# A two-helix minibinder against a PIN domain protein

The starting design is a 64-residue minibinder that lays two helices against a PIN domain-containing protein from Betaproteobacteria. Nothing here is assayed: all structures and effects on binding are model predictions.

Target, possibly one domain of the full protein: MRAVLDTNIVMDLLHFADPRTQALQRAIMRGTLRCFTDHPCLSELERVSAYPQFKLDTAAQRTLLERYRSFASACDSDSYQSEDYPLPRCRDSDDQKFLILALRCRADLLITRDRLLLKLARHRHLPVPCMIVTAKAASALLAG

Starting design: NKYEEELKELKELFNLMFQKWKYHAEQGKTSKIHAAIARRFERPMKAMVAKYKSVQEKLKKAQQ

Computed backbone of the complex, before any changes:
Amino acid sequence: MRAVLDTNIVMDLLHFADPRTQALQRAIMRGTLRCFTDHPCLSELERVSAYPQFKLDTAAQRTLLERYRSFASACDSDSYQSEDYPLPRCRDSDDQKFLILALRCRADLLITRDRLLLKLARHRHLPVPCMIVTAKAASALLAG
Amino acid sequence: NKYEEELKELKELFNLMFQKWKYHAEQGKTSKIHAAIARRFERPMKAMVAKYKSVQEKLKKAQQ
Repeated sequence: MRAVLDTNIVMDLLHFADPRTQALQRAIMRGTLRCFTDHPCLSELERVSAYPQFKLDTAAQRTLLERYRSFASACDSDSYQSEDYPLPRCRDSDDQKFLILALRCRADLLITRDRLLLKLARHRHLPVPCMIVTAKAASALLAG
Repeated sequence: NKYEEELKELKELFNLMFQKWKYHAEQGKTSKIHAAIARRFERPMKAMVAKYKSVQEKLKKAQQ
């Protein structure tokens, strides 16, 4: 299955080792979940992981970014055009990059805990590019 | 009971996926990109059916 992870899910997985992400971690290790990223999403992770509250020194931040790049495939933007699809506008403009990536990389899932992103999945007529789910819901999809 | 609650949550999530699939499948009659997006929901829906059946079996065993 193909997924895009929002930045907070990456932090939950790699920095916090959140028990709620354990099934995601196993699916990534087994190759049953393929994760995708791009330059804008990597740049946000680099910026967010530098926030003081995470207490990551330069070496620990570098290790986190290397671990993410080890399982997240770069989605080359020059081979796919997403301009023609009327993606919903996120209330938080910083979240728009995840919808763009999900469309471009043909994701099955966008995994997030952002309530505004999750609300897009509930709206009947919004043209979301894939299912937008919590880590808990994604864990249910990966077992089976 | 925890299995009954889990089945309810899985059913609600499946119904949401199904509504999204249905929306994109209808638009997909006249749009190749909507048809492709509808196909993206099919894999998660299939996985959800398999998970629902697994939890259903656990509930039956717990009631014996």

Binder helix 1 runs from target K136 and A140, past M131, to the loop around H125. Helix 2 stretches from target Y85, past C130 and D108, to L141. Each mutant is made from and compared with the working design, the best so far. Swaps always refer to binder residues.

## The Y85 loop and the target's termini

The first mutant is I37F+A47M. Binder I37 rests on target Y85, while A47 only grazes target M1. The pair is predicted to be helpful and is kept. F37 reaches beyond Y85 to target L103, V128 and P129, and M47 settles against M1. Either larger side chain may help by burying more nonpolar surface.

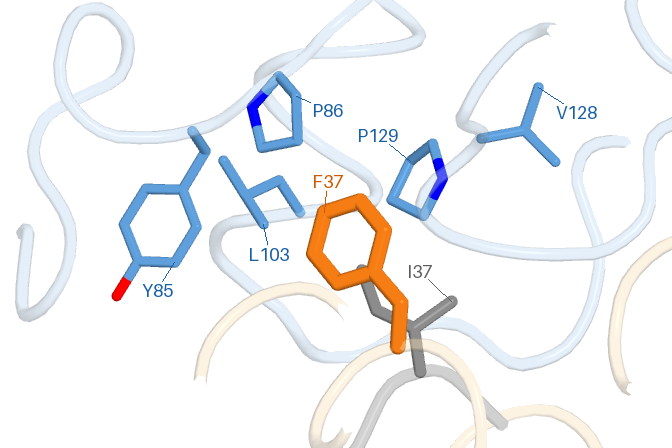
I37F with target Y85, P86, L103, V128 and P129; close-ups show the old side chain in gray, the new in orange and target residues in blue. Each close-up shows one of several predicted models, with close polar atoms joined by dashes; the discussion ignores those that don't recur across predictions.

E6Q changes a glutamate that skims target A140 and A143. Predicted binding is improved, and Q6 joins the working design. The glutamine lies against A140 and hydrogen-bonds to its backbone. An amide can donate a hydrogen bond where a carboxylate cannot, which likely explains the gain.

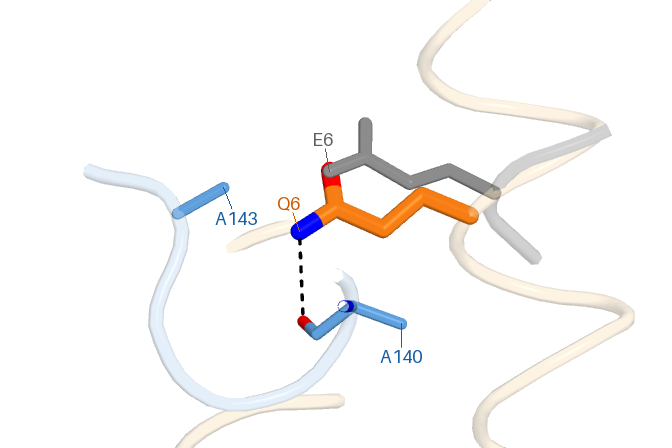
E6Q beside target A140 and A143.

## Side chains along both helices

In E5N+L16F, the original E5 forms a salt bridge with target K136, and L16 touches target A121, R122 and M131. The mutant is expected to be a weaker binder and is set aside. N5 makes no lasting contact, F16 loses M131, and binder K20 no longer leans on A121. The lost charge pair, a poorer fit of the ring, or both could be responsible.

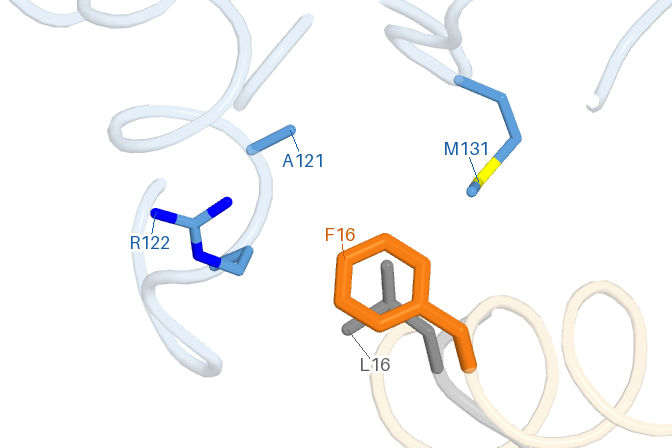
L16F with target A121, R122 and M131.

F37V+K51L alters helix 2. F37 currently meets target Y85, P127 and V128, while K51 lies along target L141 and hydrogen-bonds to the A143 backbone. Predicted binding is reduced, so neither swap stays. V37 touches target Y85, P86 and P127, and L51 keeps L141 without the hydrogen bond. Binder F41 also shifts from target C130 and M131 to V128, suggesting a disturbance beyond the swapped sites.

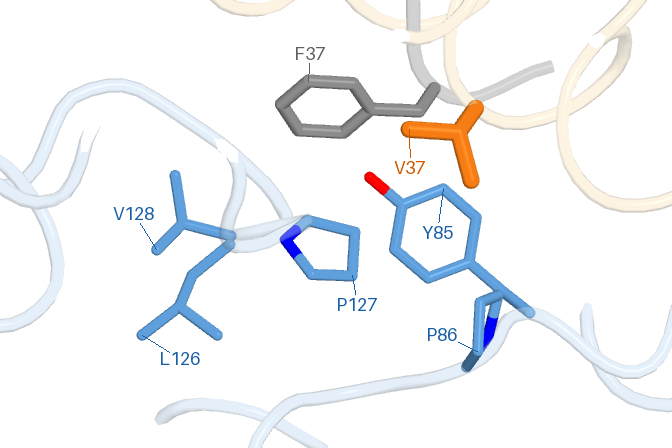
F37V among target Y85, P86, L126, P127 and V128.

## Around target A140 and M131

Q6W+L10V replaces the glutamine bonded to target A140 and the leucine seated on A140 and L141. The combination is predicted to be very harmful and is dropped. W6 rests on target A143 with no backbone bond, and the shorter V10 hardly reaches its partners. Both changes plausibly loosen this end of helix 1.

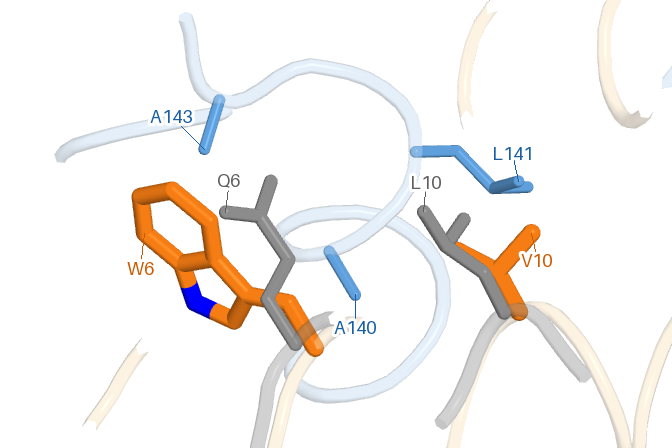
Q6W+L10V near target A140, L141 and A143.

Q6N+F41V shortens the same glutamine, along with the phenylalanine covering target C130 and M131. This mutant is expected to be a much weaker binder, and the working design stands. N6 touches A140 but seems too short for the hydrogen bond, while V41 has no stable partner. Binder P44 and M48 pick up M131, apparently without making up the loss.

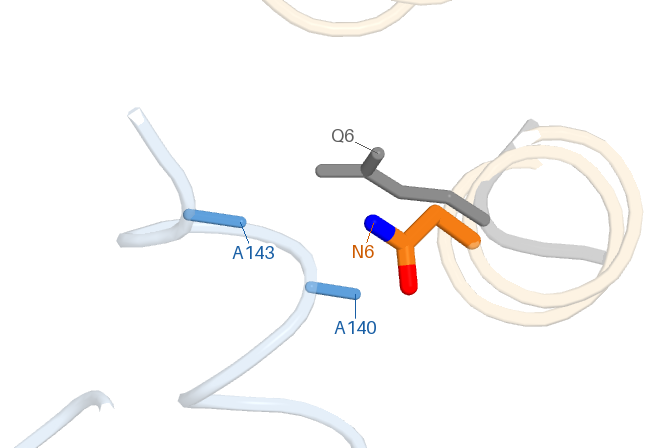
Q6N next to target A140 and A143.

## Polar contacts and the interface rim

H24N+P44N changes a histidine lying on target P127 and a proline that brushes target D108. Predicted binding is improved, and both swaps carry forward. N24 hydrogen-bonds to target Y85, while N44 still only brushes D108. The benefit may come from the new bond or from relieving helix 2 of a proline, which interrupts helical backbone bonding.

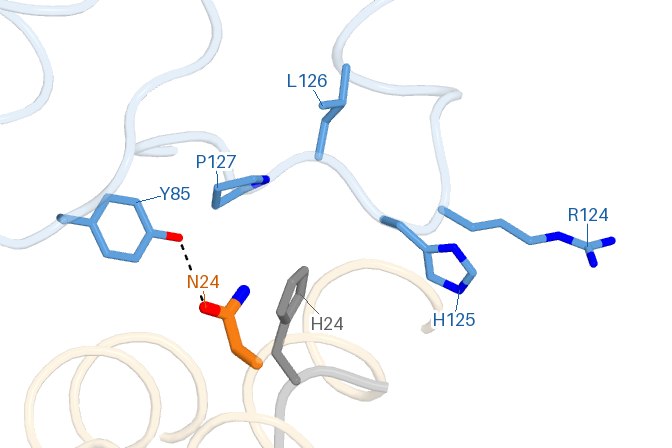
H24N with target Y85, R124, H125, L126 and P127.

E5D+K8R preserves both charges. E5 pairs with target K136, and K8 has no regular partner. The swaps are predicted to be harmless but bring no gain and are not adopted. Neither new side chain holds the target, so the salt bridge from position 5 appears dispensable.

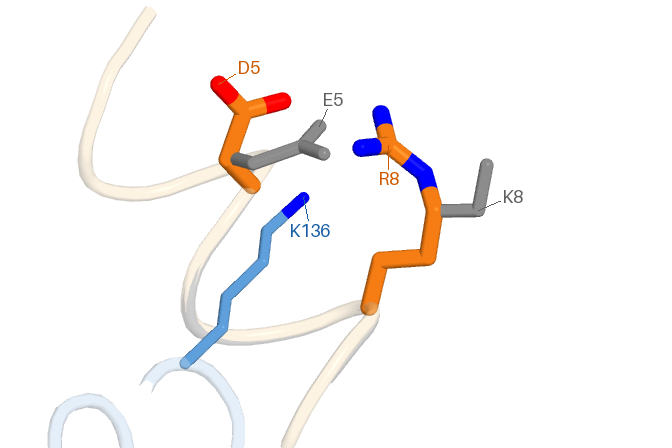
E5D+K8R with target K136.

In Q6F+I33Y, the outgoing residues are Q6, bonded to target A140, and I33, which touches target S82 and Y85. The pair is predicted to be harmful and is left out. F6 contacts target A140 and A143, Y33 moves to target D84, and binder F41 loses target M131. A phenyl ring cannot supply glutamine's hydrogen bond, a likely cost, though Y33 may contribute.

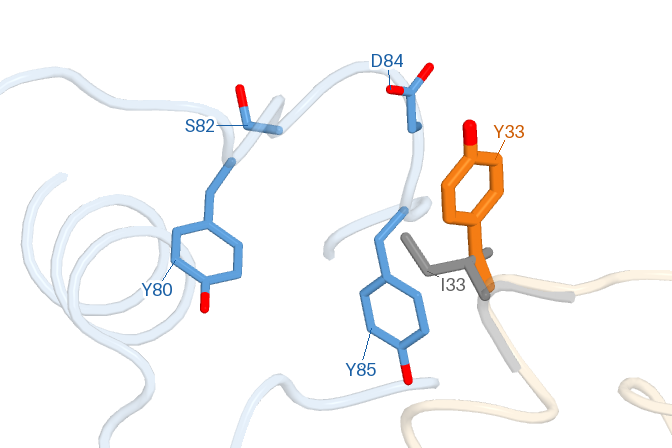
I33Y beside target Y80, S82, D84 and Y85.

R39K exchanges an arginine that makes no sustained contact with the target. Predicted binding is essentially unchanged, and R39 stays. The lysine is equally unengaged, as one might expect of a similar charge outside the contact surface.

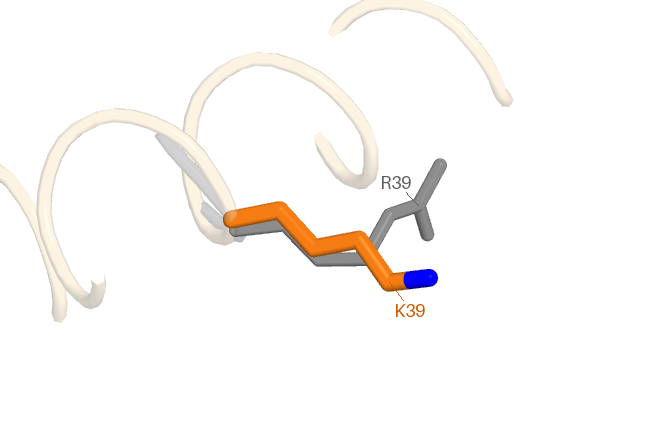
R39K on the binder, with no target residue near enough to draw.

## The nonpolar surface from Y85 to L141

F41I+K58L removes the ring over target C130 and M131 and a lysine that hydrogen-bonds to the backbone of target G144. Predicted binding is sharply reduced, and the mutant is discarded. Neither replacement keeps a steady hold on the target. With isoleucine and valine both losing contact, position 41 seems to need phenylalanine's reach, although neither swap is tested alone.

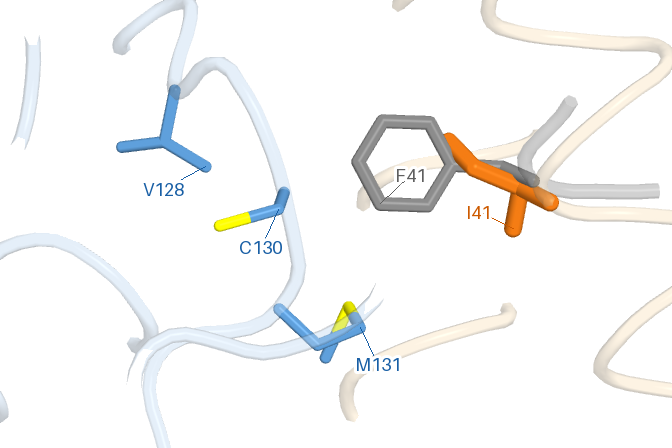
F41I with target V128, C130 and M131.

L10Y+N44I changes the leucine on target A140 and L141 and the asparagine at the edge of target D108. The mutant is expected to be a far weaker binder and is not kept. Y10 retains both partners and bonds to the A140 backbone, while I44 meets target D108 and M131. These added contacts do not explain the result, but binder Q6 loses its hold on A140, perhaps crowded out by the tyrosine.

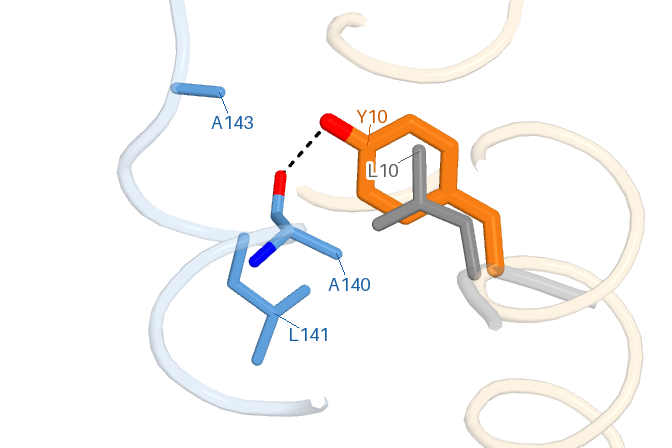
L10Y near target A140, L141 and A143.

F37I+M48V restores the starting isoleucine at 37 and shortens residue 48. At this point F37 touches target Y80, Y85, L103 and P129, and M48 scarcely meets target L141. The pair is predicted to be helpful and becomes the working design. I37 keeps Y85 and P129, V48 sits against L141, and binder L16 and K20 gain contact with target M131. The smaller side chains may let the helices seat better together, and a ring at 37 is evidently not required.

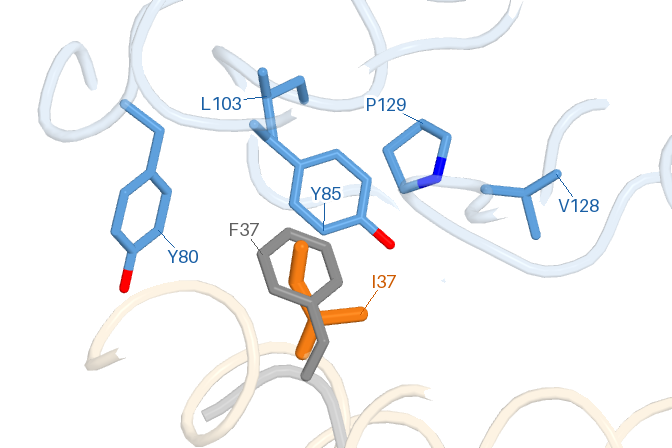
F37I among target Y80, Y85, L103, V128 and P129.

## The H125 loop and the charged flanks

K20A trims a lysine that hydrogen-bonds to the backbones of target L120, H123 and L126 and lies against A121, V128 and M131. Predicted binding is about the same, and K20 remains. A20 only grazes V128 and M131, so the contacts do not account for this tolerance. Possibly the lysine's bonds merely repay the cost of taking its charge out of water.

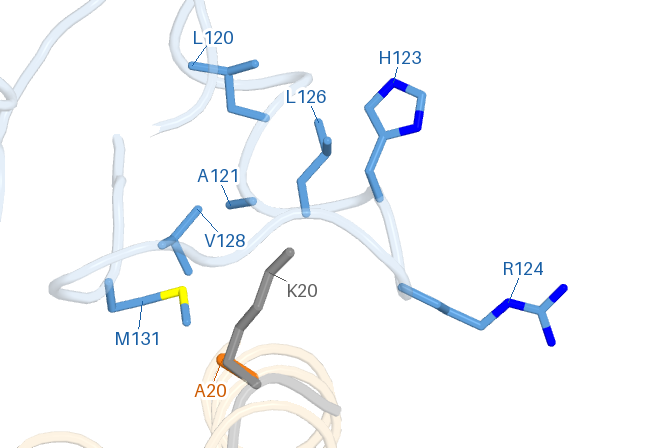
K20A with target L120, A121, H123, R124, L126, V128 and M131.

L10Y+N44D replaces the leucine on target A140 and L141 together with N44, which now touches and hydrogen-bonds to target D108. The swaps are predicted to be severely harmful and are rejected. The model finds no reliable placement for this mutant, so its contacts cannot be read. Crowding by Y10 and repulsion between binder D44 and target D108 are both plausible.

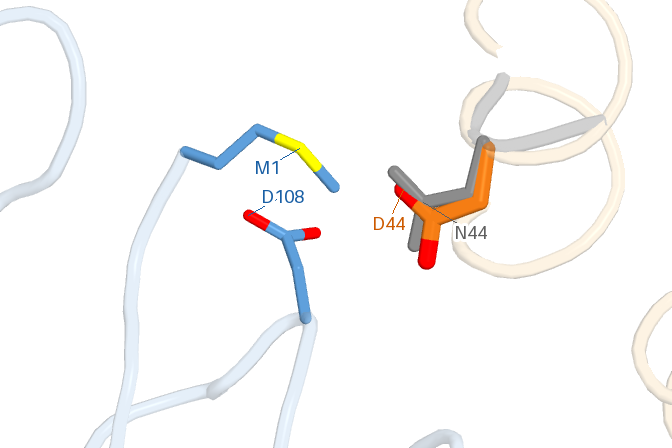
N44D overlaid on the working design's pose, with target M1 and D108.

In E9S+N24A, the original E9 touches target A140 and forms a salt bridge with K136, while N24 bonds to target Y85. The pair is predicted to be harmless, and the working design stays as it is. S9 makes only glancing contact and A24 has no steady partner. A new salt bridge from binder R43 to target D108 may compensate, or the lost interactions may be worth little.

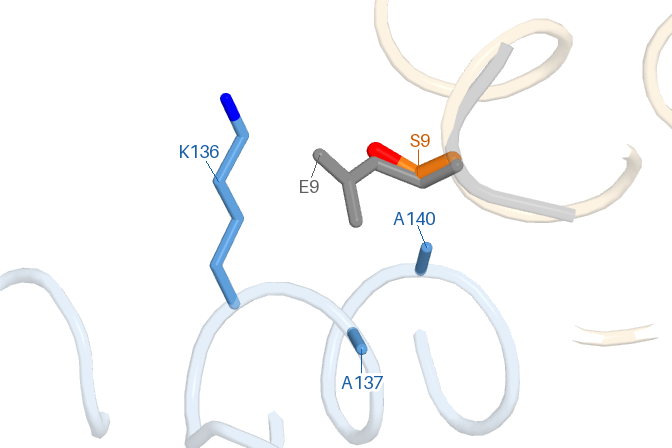
E9S beside target K136, A137 and A140.

## The whole interface

The best design is the one reached with F37I+M48V. It differs from the start by E6Q+H24N+P44N+A47M+M48V, has a confidently modelled interface, and is expected to be a much stronger binder.

Final design: NKYEEQLKELKELFNLMFQKWKYNAEQGKTSKIHAAIARRFERNMKMVVAKYKSVQEKLKKAQQ

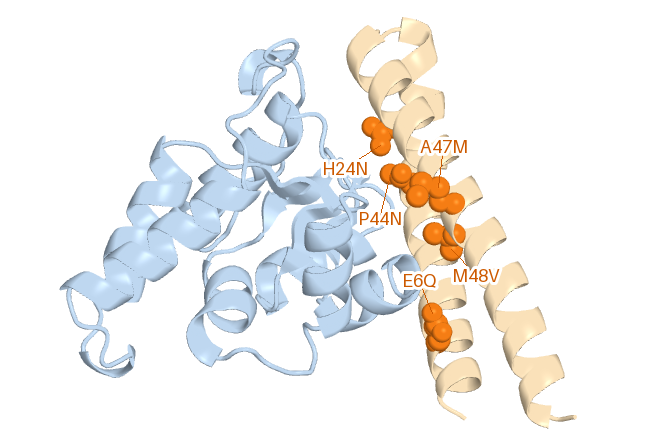
The final complex, with the target pale blue, the binder pale orange and side chains that differ from the start as orange spheres.

The predictions favor well-fitted nonpolar side chains along the target's M131 and L141 surface: phenylalanine at binder position 41 and leucine at 10 and 16. They also favor glutamine at 6, whose amide reaches the target A140 backbone and is the only improvement isolated by a single swap. On the evidence of paired swaps, helix 2 does well with isoleucine at 37 against target Y85, neutral asparagine at 44 beside D108, methionine at 47 on M1 and valine at 48 on L141, with lysines at 51 and 58 bonding to the target's C-terminal backbone.

Binder positions 5, 8, 9, 20, 24 and 39 each accept a change at little predicted cost, even where bonds are lost. The predictions argue against valine or isoleucine at 41, valine or tyrosine at 10, replacing Q6, and probably an acidic side chain facing target D108.